Designing an antibody against a bacterial lipoyl-binding domain

The binder covers a largely acidic surface of a bacterial lipoyl-binding domain-containing protein. Strands carrying glutamates, an aspartate and a few hydrophobic side chains run across it, bordered by loops.

Target sequence: MHELTVPKMGMDTTEVEILKWIVKVGDNVKKGDPVAEIEFEKATTEIESEVSGVIEEILFKEGDIVDVGSVICRIKND

Starting antibody variable domains: VH: QVQLVQSGAEVRKPGASVKVSCKASGDDFSSNKISWVRQAPGQGLEWMGSIFILYDITAYAQKFQGRVTITADESTSTAYMELSSLRSEDTAIYYCARRRINKPLLDSWGKGTLVTVSS VL: DIQMTQSPSTLSASIGDRVTITCRASEGIKNRLAWYQQKPGKAPKLLIYKASTLQSGAPSRFSGSGSGTDFTLTISSLQPDDFATYYCQQSRYNPWTFGGGTKLEIK

A model of the two together, with the target as the first chain:
């Protein structure tokens, strides 16, 4: 089980907002596929899967504020 | 529950520096963010900056950039705020406040430290 | 910086009154707004977060509403313990900023 976390985005950014989930539980993803759209410091970017597998669990909702290092979803490796 | 214990009142002359401490107990210190908020006599609240202790990431309000330094010592569960080049308008009560992981709010506050700047 | 404008700056009211305090942000902050209560000589105390969520232990006569730029704190029936200064605070963007406060006084 792979735990996907919020990465450190910049020198003084400590949190992001989940804008949109691109995937849902049960979806297949490949390494590098976007899984969530996030906002930090008025900028928008995507968090990508680090592995190929199936989305097992999504831990935050759209609109949630999530600190750097927090697990946002779990992916069952292929 | 976290408790935040701040250092005692300070008196300084203009041009000096002051360092206020904030010792946390009860919760995992490293996973918290500690913010510093000041309140001049008869005035409102002013956010100065914060530290995300686990990653040693600081953020400062532009007004204080260059004069304020926020640090933490994990071994003593203590956060510090140092304000340099003091002026009379820096006379205020300085609060530390805790932000829990994944919560954008200040849910625990120290009792405040009065810093008086007078000639 | 996001400026937070509270009104009124001072409000006189009687026990039992319904009291409304407003807060306006200079740009959209979604629901990233908290309300704090502060009594003289004490630290601020969190009352409401996410614009409308009552903090655990806060009296149910307090409620918050609003989204975007316009927010309201309401006390449905004012009690003696409610005479204090109230601050709103946005947490969408650094620096976090507070409103100027509303001092609620007994009439």

Numbering is sequential along each chain. In the starting design, heavy-chain K33 and R99 form salt bridges with target E15 and D67, while the heavy-chain CDR-H2 loop covers target T14 and V68. The light chain pairs with the charges of target E15, E17, E39 and K42. All structures and binding effects described here are computed, not measured. Each variant is built on the best design so far and compared with it.

What happens with heavy-chain Y55N + R99L and light-chain R32G? Result: predicted binding is far weaker, and the complex cannot be modelled reliably. Heavy-chain Y55 lay against target V68 and G69, while the arginines paired with target E15, E17 and D67. Removing positive charges from this acidic surface is the likely cost.

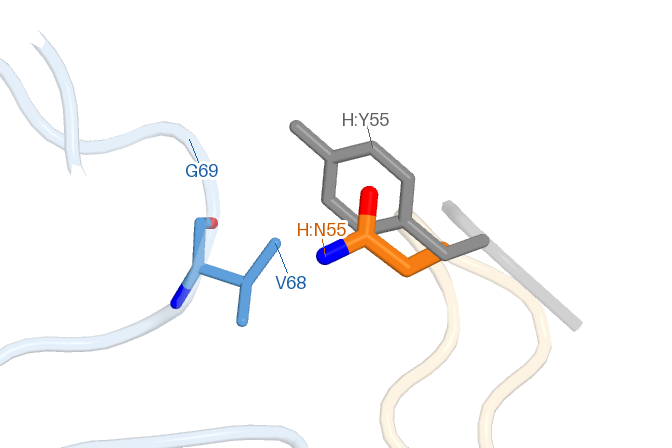
Heavy-chain Y55N is overlaid on the earlier pose near target V68 and G69, with the old side chain gray, the new one orange and target residues blue. These views use one predicted model apiece and draw its polar contacts as dashes; only those that persist from model to model count as bonds in the text.

How does heavy-chain I57E with light-chain R92Y fare? Result: it scores below the starting design. The glutamate gains a salt bridge to target K8 but gives up the isoleucine's contact with target D12 and T14. The tyrosine touches target K42 and replaces a salt bridge to target E39 with a hydrogen bond. The new contacts apparently do not repay the losses.

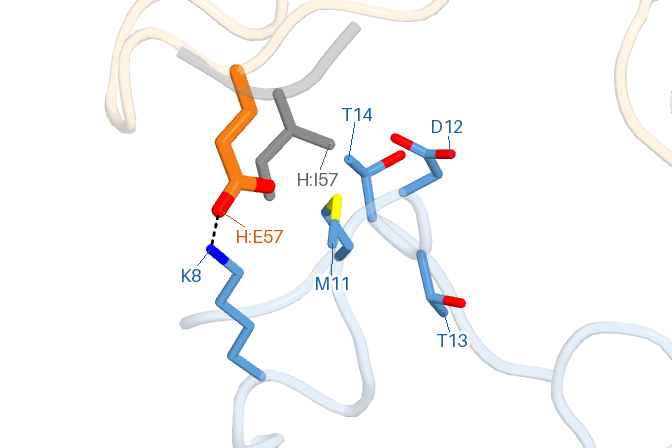
Heavy-chain I57E is shown with target K8, D12 and T14.

What about heavy-chain K33Y + N102G + L106I? Result: predicted affinity decreases sharply, with no dependable pose. Heavy-chain N102, in CDR-H3, touched target F60 and V66 and hydrogen-bonded to target D67 and S70, a role glycine has no side chain to fill. The tyrosine also removes the salt bridges of heavy-chain K33, whereas heavy-chain L106 had no lasting contact.

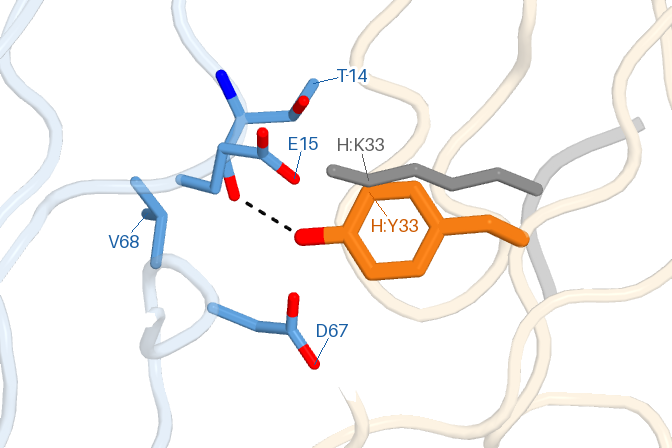
Heavy-chain K33Y is shown with target T14, E15 and D67.

What does heavy-chain F52L + I101K do? Result: the prediction is essentially unchanged, so the starting design stays. The smaller leucine keeps target T14 but loses target D67 and V68. The lysine only grazes target D67, where isoleucine had rested, and heavy-chain K33 loses its salt bridge there. These contacts may matter little, or the added charge may offset them.

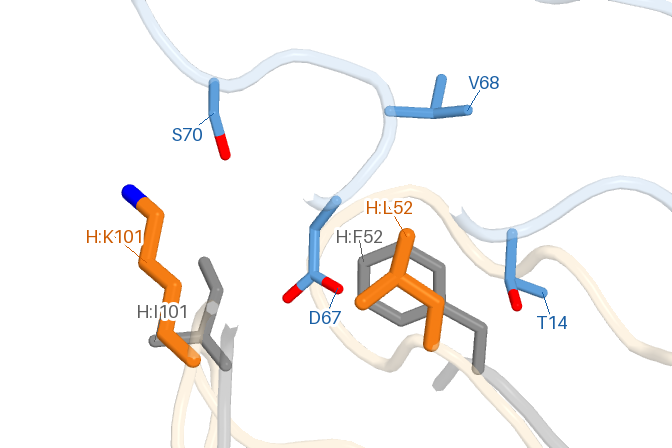
Heavy-chain F52L + I101K is shown with target T14, D67, V68 and S70.

How about heavy-chain I101V + P104Y with light-chain R32E? Result: the variant falls far behind in the prediction, and its placement is uncertain. The heavy-chain changes alter CDR-H3 where it met target D67 and I65. Light-chain R32, in CDR-L1, paired with target E15 and E17, which would probably repel a glutamate.

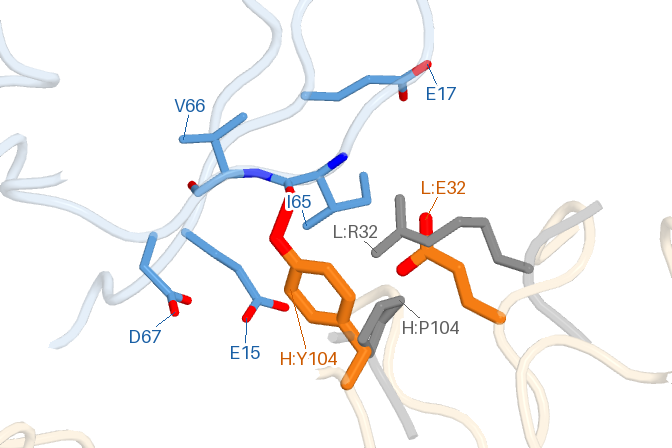
Light-chain R32E and heavy-chain P104Y are shown with target E15, E17 and I65.

Where does heavy-chain K33S + F52L + T58I land? Result: predicted binding is stronger, and this becomes the best design so far. Serine abandons the lysine's salt bridges, leucine touches target T14 and D67, and isoleucine only brushes the target. Nearby, heavy-chain I57 gains target V68, A59 meets target D12, and Y55 hydrogen-bonds to the backbone of target G69. CDR-H2 may settle better beside smaller side chains, though no single change can be credited.

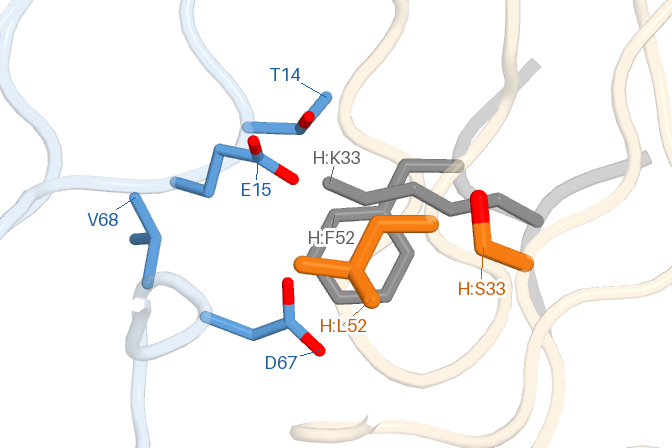
Heavy-chain F52L + K33S is shown with target T14, E15, D67 and V68.

What follows from heavy-chain Y55W + A59N + N102S? Result: the set is expected to hurt greatly, and no reliable complex emerges. Larger side chains replace those touching target V68, G69 and D12. Serine can hydrogen-bond, but may be too short to reproduce the asparagine's network around target D67 and S70.

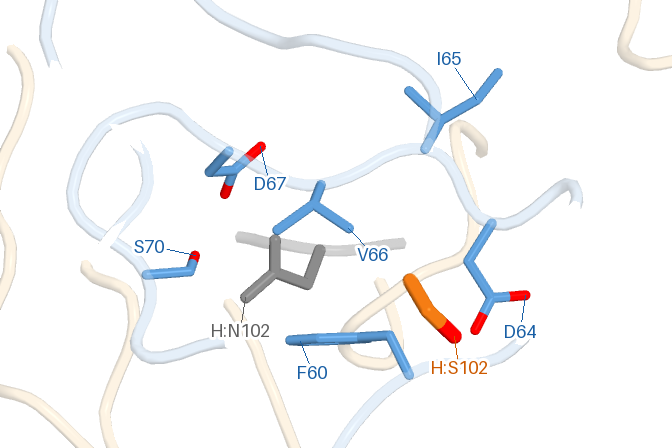
Heavy-chain N102S is shown with target F60, V66, D67 and S70.

What of heavy-chain I58L + R99Y with light-chain R92S? Result: it scores far below the best design so far, without a trustworthy pose. Heavy-chain I58 was marginal to the interface, so suspicion falls on the arginines, whose salt bridges to target E15, D67 and E39 neutral residues cannot make.

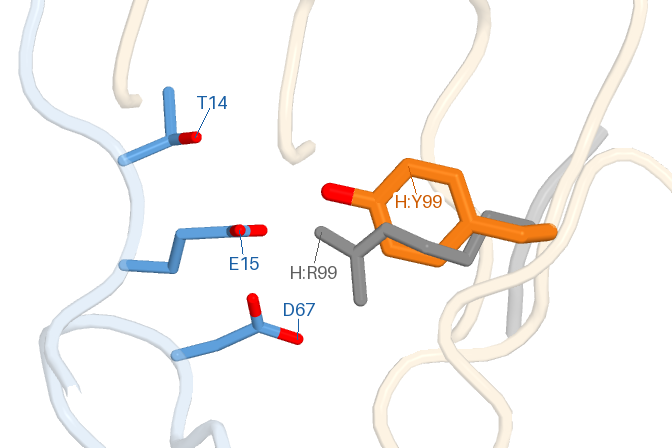
Heavy-chain R99Y is overlaid on the earlier pose near target E15 and D67.

How does heavy-chain N102D with light-chain K30I + Y93I compare? Result: predicted affinity decreases greatly, and the binding mode is unresolved. Aspartate resembles asparagine in shape, but cannot donate side-chain hydrogen bonds and would bring negative charge to target D67. The light chain also loses a lysine paired with target E17 and a ring against target E41 and K42.

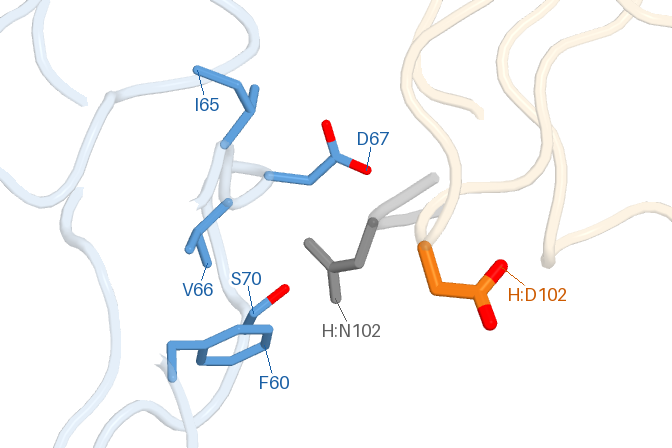
Heavy-chain N102D is overlaid on the earlier pose near target F60, D67 and S70.

What comes of heavy-chain L52D + I58T + N102G? Result: predicted binding is much weaker, with no credible placement. Threonine restores a peripheral starting residue. More plausibly, the damage comes from putting an acid where leucine touched target T14 and D67, or from deleting the asparagine's side chain.

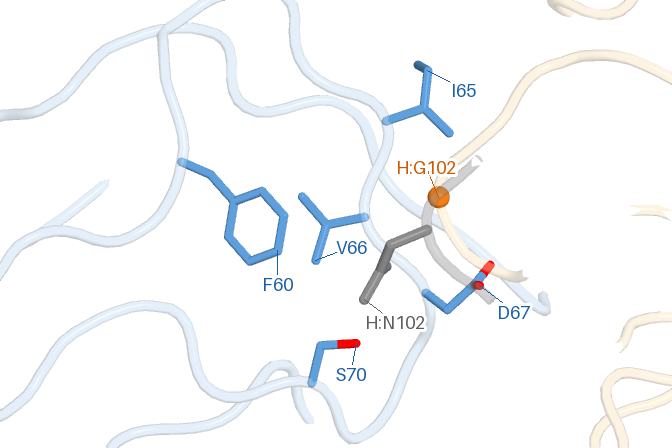
Heavy-chain N102G is overlaid on the earlier pose near target F60, D67 and S70.

And heavy-chain L52R + I58T + N102L? Result: this comes out far behind in the prediction, again without a dependable pose. Arginine could complement target D67 but may be too long for the leucine's space. At heavy-chain position 102, leucine offers roughly asparagine's bulk without its hydrogen-bonding amide.

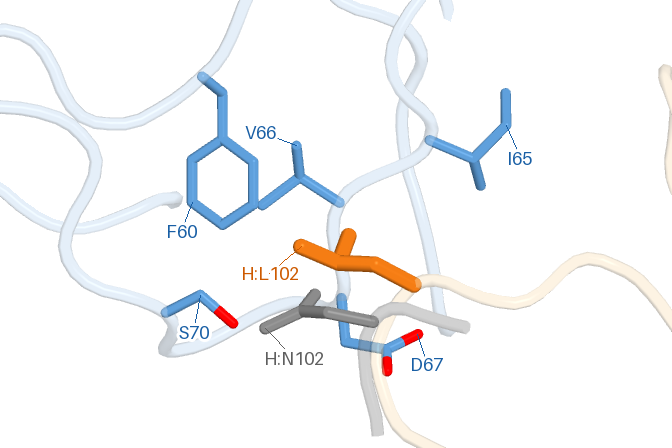
Heavy-chain N102L is overlaid on the earlier pose near target V66, D67 and S70.

What happens with heavy-chain L52I + I58T and light-chain N94G? Result: predicted affinity decreases. Isoleucine keeps target T14 and D67, and the threonine gains a backbone hydrogen bond to target K8. However, light-chain N94 had a backbone hydrogen bond to target E41 that glycine loses, and heavy-chain Y60 trades one with target D12 for one with target M11. These mixed shifts do not clearly explain the decline.

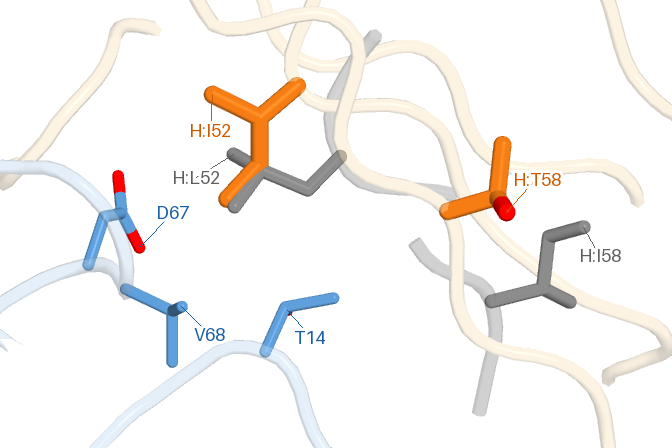
Heavy-chain L52I + I58T is shown with target T14, D67 and V68.

How does heavy-chain Y55R + I57S + N102L do? Result: it is expected to hurt badly, and the modelled position is unreliable. The ring against target V68 and G69, the isoleucine spanning target K8, T14 and V68, and the amide near target D67 all disappear. Any of these losses could contribute.

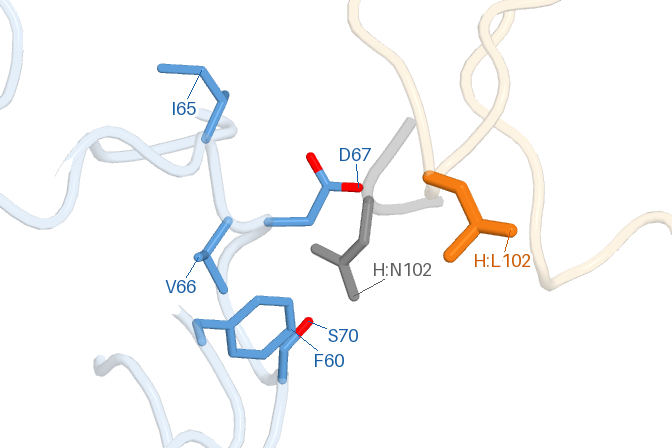
Heavy-chain N102L is overlaid on the earlier pose near target F60, V66 and D67.

What about heavy-chain I57S + A59Y? Result: the pair scores far below the best design so far and yields no convincing complex. Both changes lie in CDR-H2. Serine probably leaves a gap where isoleucine met target K8, T14 and V68, while tyrosine may crowd target D12, which alanine already touched.

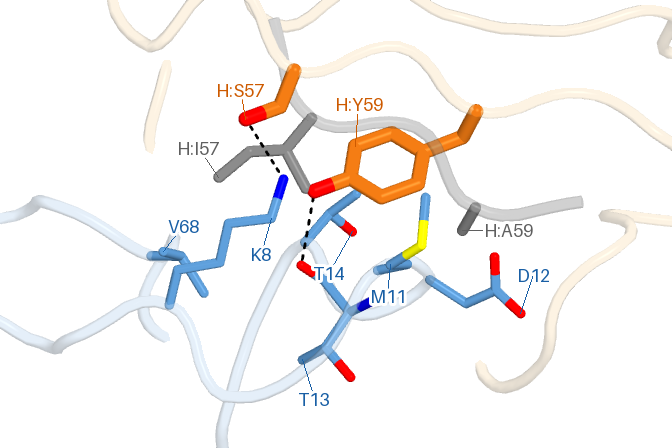
Heavy-chain A59Y + I57S is shown with target K8, D12, T14 and V68.

Where does heavy-chain R99K + N102Y stand? Result: predicted binding is far weaker. Lysine preserves the salt bridges to target E15 and D67. Tyrosine touches target F60 and S70 but loses the asparagine's hydrogen bonds and its contact with target V66. This points toward heavy-chain position 102, although the lysine is not tested alone.

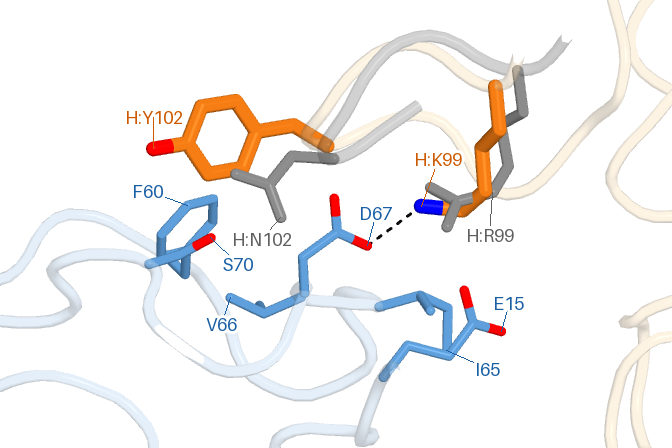
Heavy-chain N102Y + R99K is shown with target E15, F60, D67 and S70.

What does heavy-chain L54I + Y55Q bring? Result: predicted affinity increases, and both changes are carried forward. Neither leucine nor isoleucine at heavy-chain position 54 has a lasting target contact. Glutamine still touches target V68 but loses the tyrosine's contacts with target G69. The contacts do not explain the gain.

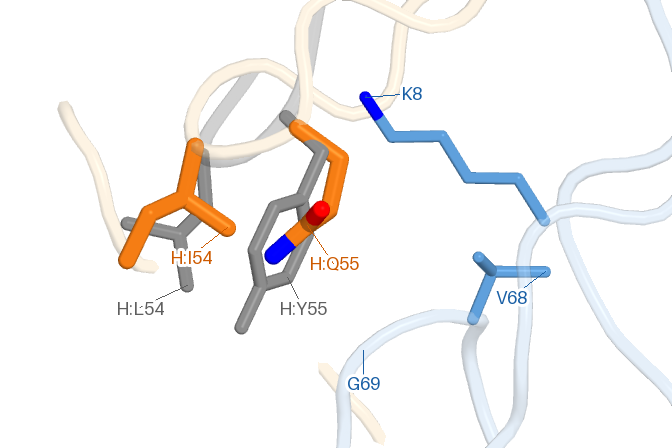
Heavy-chain Y55Q + L54I is shown with target K8, V68 and G69.

How does heavy-chain L52T with light-chain Y93W + N94D fare? Result: it lands far behind in the prediction, with its pose in doubt. Threonine offers less hydrophobic surface to target T14 and V68. In CDR-L3, tryptophan adds bulk beside target E41 and K42, and aspartate may repel target E41, with which the asparagine had a backbone hydrogen bond.

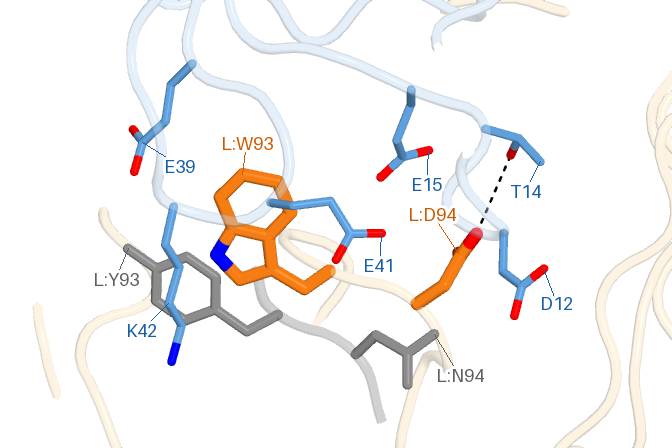
Light-chain Y93W + N94D is shown with target E39, E41 and K42.

What about heavy-chain I101K + L105R with light-chain S91N? Result: the set is expected to help, and it is kept. The lysine trades isoleucine's contact with target D67 for a glancing one, the arginine has no lasting contact, and the asparagine skims target E15 as serine did. Elsewhere, heavy-chain P104 regains target I65, which it had lost with heavy-chain K33S + F52L + T58I, and light-chain Y93 hydrogen-bonds to target E39. Extra positive charge may suit the acidic surface, but no change is isolated.

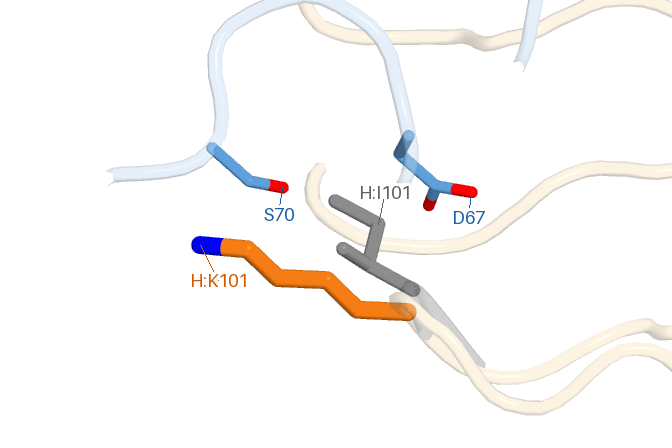
Heavy-chain I101K is shown with target D67 and S70.

The best design overall carries heavy-chain K33S + F52L + L54I + Y55Q + T58I + I101K + L105R and light-chain S91N. It scores far above the starting design, and its interface is modelled with confidence.

Final sequence: VH: QVQLVQSGAEVRKPGASVKVSCKASGDDFSSNSISWVRQAPGQGLEWMGSILIIQDIIAYAQKFQGRVTITADESTSTAYMELSSLRSEDTAIYYCARRRKNKPRLDSWGKGTLVTVSS VL: DIQMTQSPSTLSASIGDRVTITCRASEGIKNRLAWYQQKPGKAPKLLIYKASTLQSGAPSRFSGSGSGTDFTLTISSLQPDDFATYYCQQNRYNPWTFGGGTKLEIK

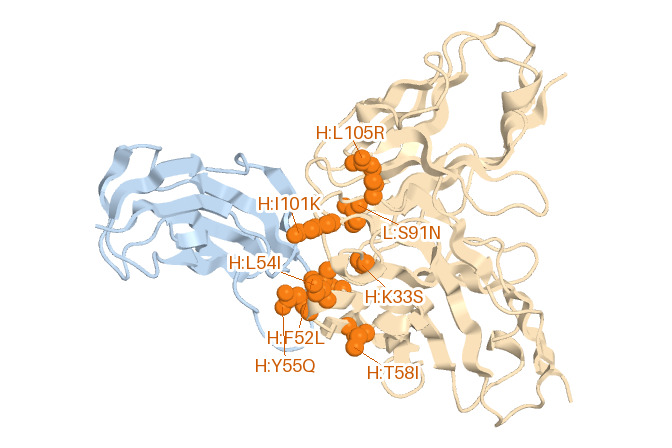
The final complex shows the target in pale blue, the binder in pale orange and side chains that differ from the start as orange spheres.

The predictions favor positive side chains facing the target's acids: heavy-chain R99 at target E15 and D67, and light-chain K30, R32 and R92 at target E17, E15 and E39 respectively. Not every salt bridge is needed, since heavy-chain K33 gives way to serine. They also favor the small amide of heavy-chain N102 at target D67 and S70. Every variant replacing it falls far behind, though always alongside other changes.

Around target T14 and V68, the predictions favor medium-sized hydrophobic residues, heavy-chain L52 and I57, with glutamine acceptable at heavy-chain position 55. Heavy-chain P104 covers target I65, and light-chain Y93 and N94 supply hydrogen bonds to target E39 and E41. The predictions argue against adding acids opposite the target's acids, removing the interface arginines, or making heavy-chain positions 52 and 57 polar or charged.